Reading a nanobody interface with 3-dehydroquinate dehydratase

A phenylalanine on a strand of bacterial 3-dehydroquinate dehydratase offers its ring to the nanobody studied here. In the starting design, CDR1 pairs with that strand backbone to backbone, while CDR3 reaches a nearby helix and the target's N-terminus.

Target sequence: MTTTFLVIHGPNLNALGKRETDVYGNNTLDDINETISTFASKNNLELTFFQSNHEGEIVDTIHNIGSTVDGIIINPAAFTHTSVAIRDAIASTDTPTIEVHLSNIYSREEFRHHSYCAPVCLGQVSGLGINSYLAAIQGLLLHLTSH

Starting nanobody: QVQLVESGGGLVQPGGSLRLSCVASGFTFAQYYNLAMGWFRQAPGKEREGLSRILVNGGDSTSYSDSVKGRFTISRDNAKNTVYLQMNSLKPEDTAVYYCARLLSRALSPEGADYWGQGTQVTVSS

Modelled complex:
């Protein structure tokens, strides 16, 4: 059985490489997905990627796919700081979930310092750019082999 | 609610052709990368068998079982949220209920599917 993860990209991540490149760099979401897919192929890991600007679609995807995969990597983007709905969706699954951020959210505005998702996730990786995803994937793979 | 609805089944003579369609609702192919859609079949008294799968987005995208390779072709139209199975050179052994599935793995295995359609009957008979 091949290990499967769901990777969720939250609002505005579809605009990466087009806006605020001095903050987020020049990589597009497709570049991120390709880099992560290359890493996954070396680890017998299959990834499905999902992006939405809509809170309810993220909730629905967690319910629909999240309960059937071995793990979830989520960058909730702005919904990190506002969404009880996404928090509750993550909590409703038994699927281990890691929260990721491209930027170091603790070096930004004070309103970004709190995460509604963090208490229901296995862990968080923030501030390593694309490597936040890679570190989270590796950490989740290690978690699954220890448990 | 995720739904997969198959159509295009029916009765056909050996050597004939059919085209199956599967319309997906409750999710949009364009929002995913590396999500797979597949066709399976189940003959009476047999296990459900994988036939073909296609990635809705992503790289080189199709796979076929040996039993149908060369005779069946999977395709998709993302604008219509639809996947197709063109079945040519049909044989009596192809008689089965044909199912569309959403797959979380590239393997042609029922265990990799998280949603199934209701099925459409294909009967190949003289």
């Amino acid at each position: 059985m091949t290990t499967t993860f769901l990777v969720i990209h939250g609002p505005n991540l579809n605009a990466l490489g087009k806006r605020e490149t001095d903050v987020y760099g020049n990589n597009t979401l497709d570049d991120i997905n390709e880099t992560i897919s290359t890493f996954a192929s070396k680890n017998n890991l299959e990834l499905t990627f999902f992006q939405s600007n809509h809170e309810g679609e993220i909730v629905d995807t967690i319910h629909n796919i999240g309960s059937t995969v071995d793990g979830i990597i989520i960058n909730p983007a702005a919904f990190t700081h506002t969404s009880v709905a996404i928090r509750d969706a993550i909590a409703s699954t038994d699927t281990p979930t890691i929260e990721v951020h491209l930027s170091n959210i603790y070096s930004r505005e004070e309103f970004r310092h709190h995460s509604y998702c963090a208490p229901v996730c296995l862990g968080q990786v923030s501030g390593l750019g694309i490597n936040s995803y890679l570190a989270a994937i590796q950490g989740l793979l290690l978690h699954l082999t220890s448990h | 609610q995720v739904q997969l609805v198959e159509s295009g089944g029916g009765l056909v003579q050996p050597g004939g052709s059919l085209r199956l369609s599967c319309v997906a609702s409750g999710f949009t192919f364009a929002q995913y990368y590396n999500l797979a859609m597949g066709w399976f079949r189940q003959a009476p008294g047999k296990e459900r068998e994988g036939l073909s799968r296609i990635l809705v987005n992503g790289g080189d995208s199709t796979s076929y079982s040996d039993s149908v390779k060369g005779r069946f072709t999977i395709s998709r139209d993302n604008a219509k949220n639809t996947v197709y199975l063109q079945m040519n050179s049909l044989k009596p052994e192809d008689t089965a209920v044909y199912y569309c599935a959403r797959l979380l793995s590239r393997a042609l295995s029922p265990e990799g599917a998280d949603y199934w359609g209701q099925g459409t009957q294909v009967t190949v008979s003289s």

All structures and all changes in binding are computational predictions, unconfirmed by measurement. Residues are numbered sequentially along each chain, without an antibody numbering scheme. Each design is made from, and compared with, the best one so far, called the template.

1. Does N34→G in CDR1 leave binding intact? No, it is predicted to impair binding severely. The binder's N34 only grazes target S37, L47, T48 and F49, yet with glycine the nanobody has no reliable placement. Such light contacts do not explain the loss, though glycine may make the loop too flexible.

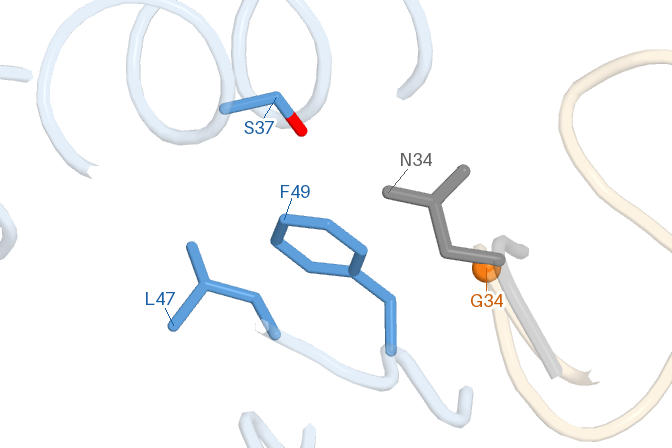
N34→G is laid onto the template's pose, with the old side chain in gray, the new residue in orange, and target S37, L47 and F49 in blue. Throughout, dashed lines are the polar contacts of just the one model drawn; only those that persist from model to model count as bonds in the text.

2. Does R106→Y in CDR3 compromise binding relative to the template? Yes, predicted binding falls sharply. The binder's R106 lies against target E46 and hydrogen-bonds to it through its own backbone. With tyrosine, no dependable complex emerges. A flexible, positive side chain probably suits this acidic neighbor better than a neutral ring.

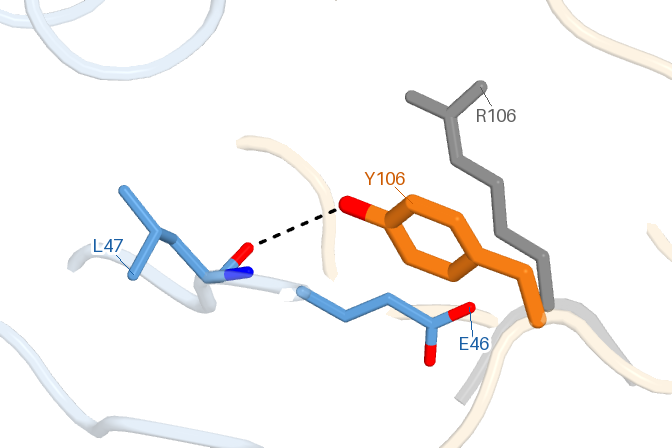
R106→Y is shown with target E46 and L47.

3. Is the design with Q31→N in CDR1 a stronger binder than the template, or a weaker one? A stronger one, by prediction. Both residues rest on target F50 and pair backbones with target Q51. Asparagine gives up a hydrogen bond to target E57 and makes one to the Q51 backbone. The shorter amide may therefore reinforce the strand pairing. This design becomes the template.

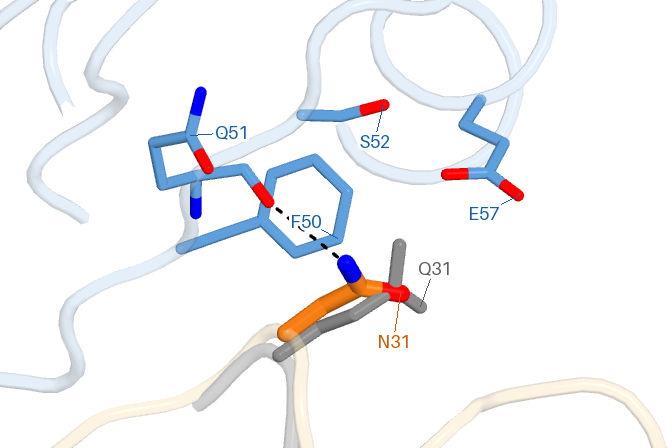
Q31→N is shown with target F50, Q51, S52 and E57.

4. Does binding hold up under N34→L in CDR1? No, it is computed to weaken. In this template the binder's N34 hydrogen-bonds to target S37, whereas leucine, with no polar group, leans on target F49. Elsewhere, binder N31 trades its side-chain bond to the target's Q51 backbone for one to E57, and binder S105 gains one to target E46. The new contacts apparently fail to repay those lost.

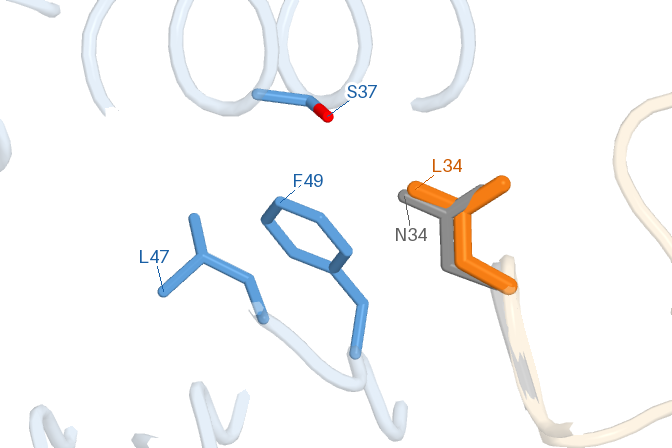
N34→L is shown with target S37, L47 and F49.

5. Does R106→G in CDR3 compromise binding? Yes, the predicted loss is large. Glycine removes the side chain that lies against target E46, and the nanobody can no longer be placed with confidence. Since tyrosine also fares badly, arginine's reach and positive charge probably matter more than bulk alone.

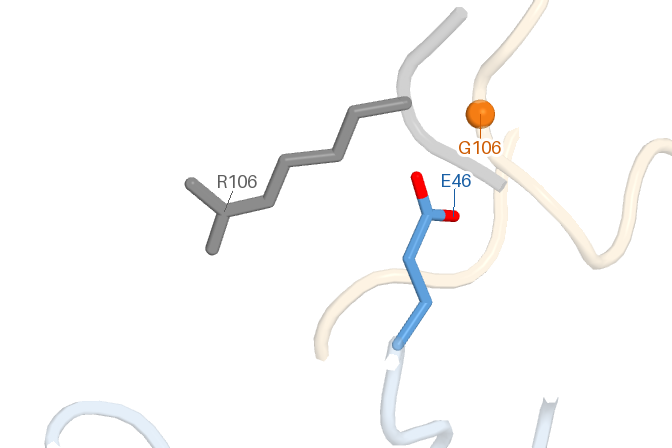
R106→G is shown with target E46.

6. Which better describes the design with Y32→F in CDR1, stronger or weaker than the template? Stronger, as modelled. Either ring nestles against target T48, F50 and I65, so the contacts do not explain the gain. Possibly this largely nonpolar patch prefers a ring without a hydroxyl, which is costly to take out of water. F32 joins N31 in the template.

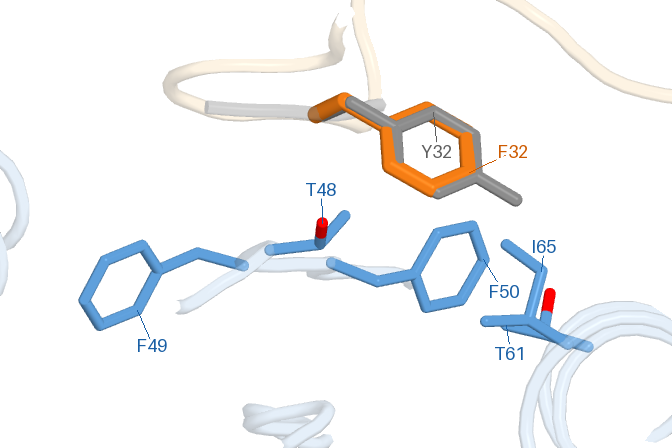
Y32→F is shown with target T48, F49, F50, T61 and I65.

7. Does S105→P in CDR3 leave binding intact? No, binding is expected to suffer greatly. The template's S105 hydrogen-bonds to target E46, while the proline design finds no convincing fit. Proline has neither a hydroxyl nor a backbone NH to donate a hydrogen bond, and its ring may also distort the loop.

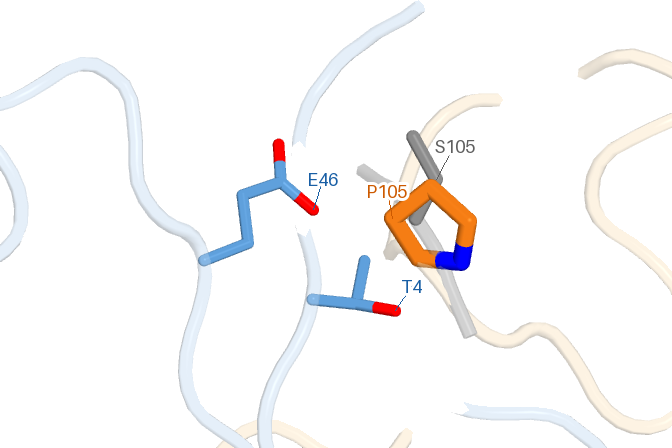
S105→P is shown with target T4 and E46.

8. Is binding compromised by Y33→G in CDR1? Yes, it is predicted to decline. The binder's Y33 lies against target N33 and F49 and pairs backbones with F49. Glycine keeps the pairing but loses the packing. Although binder F32 now touches target T61 and binder N34 touches target F49, the ring seems to add support that these cannot replace.

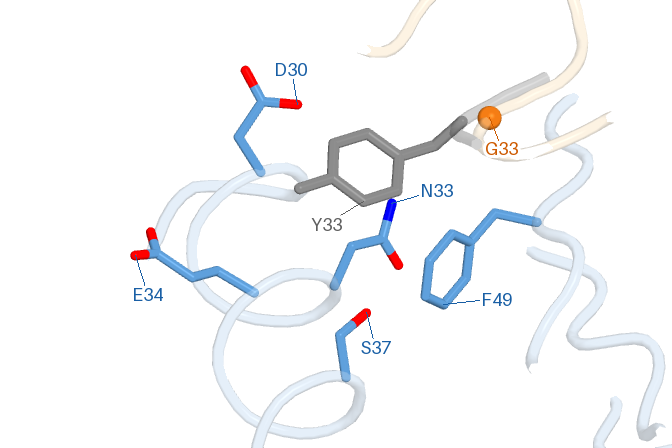
Y33→G is shown with target D30, N33, E34, S37 and F49.

9. Does S105→N in CDR3 make a stronger binder than the template, or a weaker one? A weaker one, by computation. Serine's hydrogen bond to target E46 gives way to simple contact with the same residue. Asparagine is polar too, but it appears to be poorly placed to supply a replacement bond.

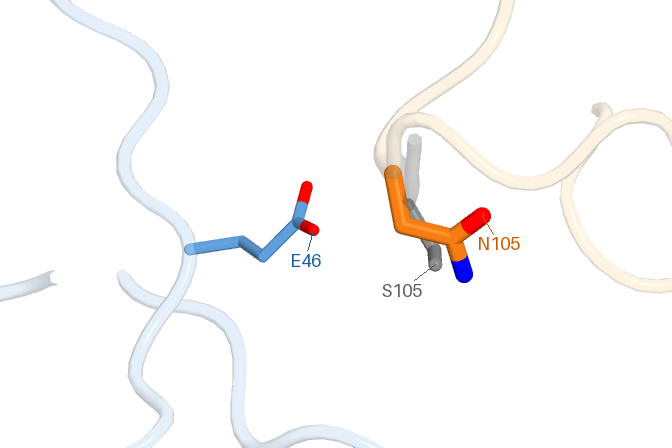
S105→N is shown with target E46.

10. Is binding preserved with N34→W in CDR1? No, it is predicted to be much poorer. The binder's N34 only brushes target S37, L47 and T48, and tryptophan yields no trustworthy arrangement of the two proteins. Its large ring system may not fit where the target's helix meets the strand.

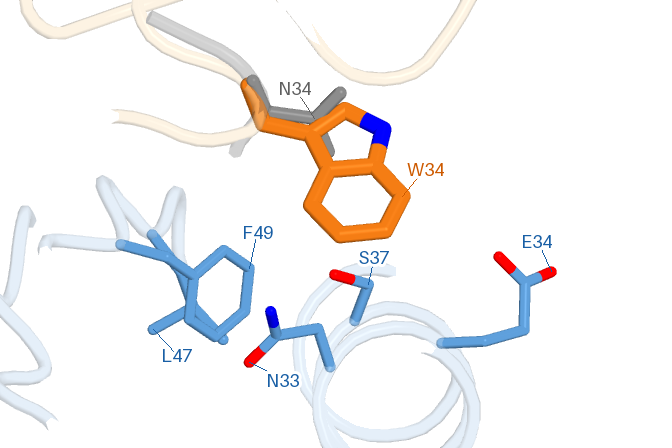
N34→W is shown with target N33, E34, S37, L47 and F49.

11. Does N31→F in CDR1 compromise binding relative to the template? Yes, modelled binding drops steeply. Phenylalanine keeps the contact with target F50 and the backbone pairing with Q51, and also touches target E57, but it cannot make asparagine's side-chain bond to the Q51 backbone. Binder F32 gains contact with target T61, while binder Y115 leaves target N64. A small polar anchor seems worth more here than added packing.

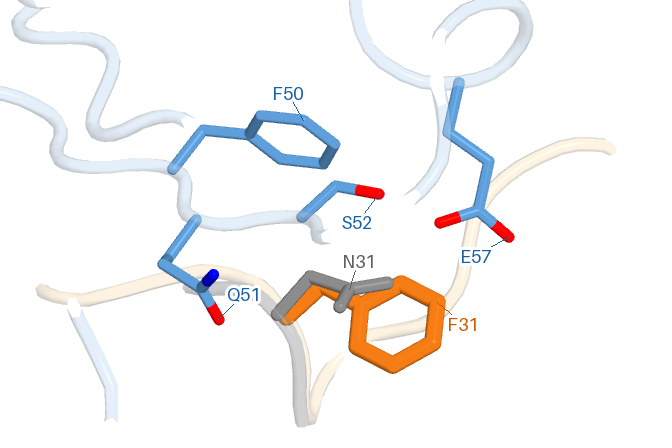
N31→F is shown with target F50, Q51, S52 and E57.

12. Is the design with S105→R in CDR3 stronger or weaker than the template? Much stronger, by prediction. Where serine hydrogen-bonds to target E46, arginine lies along target M1 and T4, hydrogen-bonds to the T2 backbone and forms a salt bridge with D70. The backbone of binder L104 also gains a bond to target T4, though binder Y115 loses contact with target N64. Arginine's length and charge probably let it engage partners beyond serine's reach. R105 joins N31 and F32 in the template.

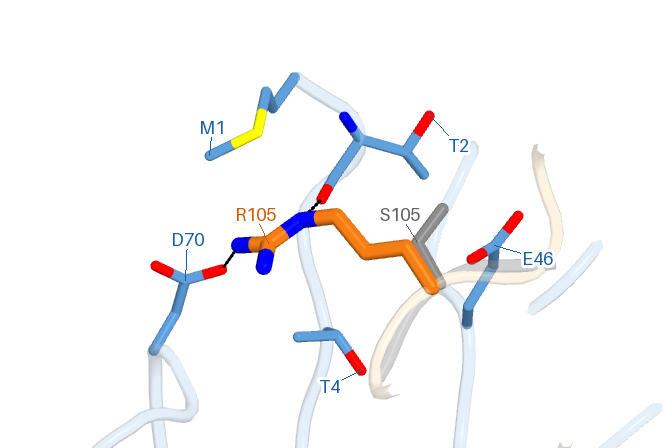
S105→R is shown with target M1, T2, T4, E46 and D70.

13. Does R105→M in CDR3 leave binding intact? No, the computed loss is large. Methionine touches target T2, T4 and E46 but forms neither the D70 salt bridge nor the bond to the T2 backbone. Binder L104 and R106 lose their backbone bonds to target T4 and E46, respectively. L104 also shifts from target T68 to I65, and binder L35 settles against target T48. Length without a charged, hydrogen-bonding tip appears insufficient.

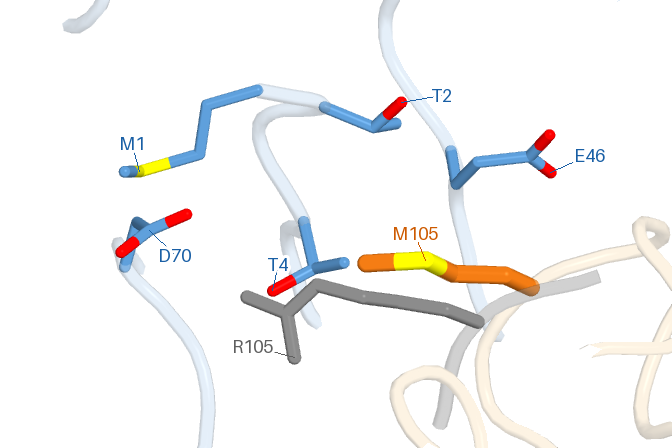
R105→M is shown with target M1, T2, T4, E46 and D70.

14. Does L35→Y in CDR1 compromise binding? Yes, it is predicted to do so severely. The binder's L35 scarcely meets target T48, yet the tyrosine design has no credible bound position. That faint contact does not account for the result. The larger ring may crowd the interface or disturb the nanobody's own loops.

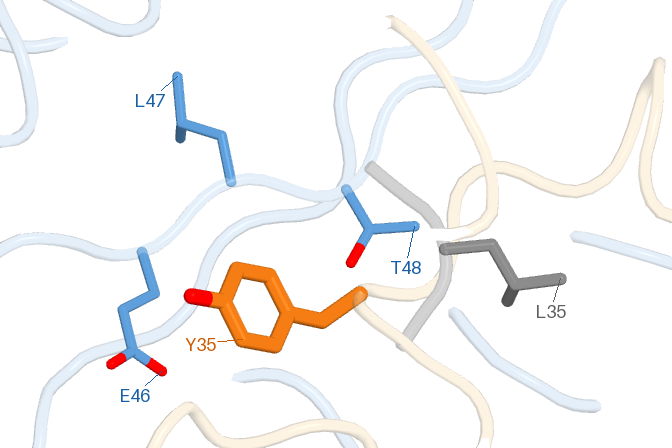
L35→Y is laid onto the template's pose, with target E46, L47 and T48.

15. Which better describes the design with N34→T in CDR1, a stronger binder or a weaker one? A weaker one, as modelled. Asparagine's hydrogen bond to target S37 is replaced by one from threonine to the target's L47 backbone. Binder R106 also bonds to that backbone, and binder L35 gains contact with target T48. These additions do not compensate, perhaps because the shorter, branched side chain gives up the link to the helix.

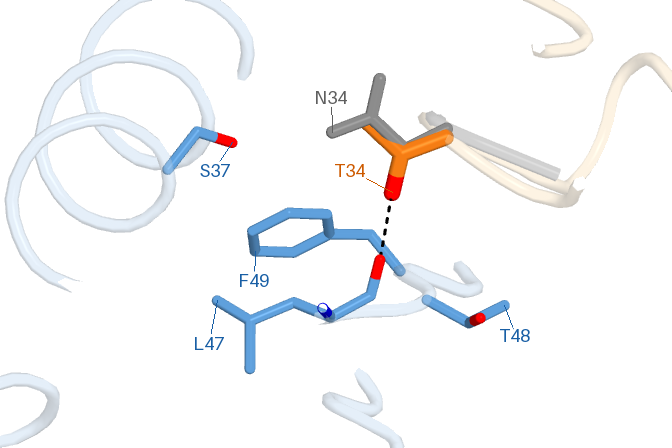
N34→T is shown with target S37, L47, T48 and F49.

The best of the series is design 12, carrying Q31→N + Y32→F + S105→R. It is predicted to bind far better than the starting nanobody, and its interface is modelled with confidence.

Its sequence: QVQLVESGGGLVQPGGSLRLSCVASGFTFANFYNLAMGWFRQAPGKEREGLSRILVNGGDSTSYSDSVKGRFTISRDNAKNTVYLQMNSLKPEDTAVYYCARLLRRALSPEGADYWGQGTQVTVSS

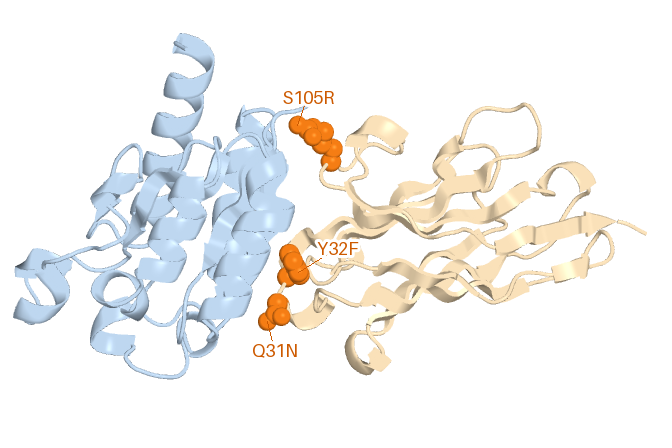
The whole final complex shows the target in pale blue, the binder in pale orange, and the side chains that differ from the start as orange spheres.

In CDR1, the predictions favor backbone pairing from binder positions 31 and 33 to target Q51 and F49. Position 31 does best with a short amide that also bonds to the target backbone, and 32 with a nonpolar ring against target T48, F50 and I65. Position 33 favors tyrosine, which in the best design spans target F49 and helix residues D30, N33 and E34, hydrogen-bonding to E34. At 34, asparagine within reach of target S37 outranks every replacement tried.

In CDR3, they favor arginine at 105, facing target D70 and the N-terminus, and at 106, beside target E46. Binder R102 contacts target N64 and I65, and binder L104 contacts target T4 and T68, though no mutation tests either. The predictions argue against glycine at binder positions 33, 34 and 106, aromatic rings at 31, 34, 35 and 106, and proline or the other neutral residues tried at 105.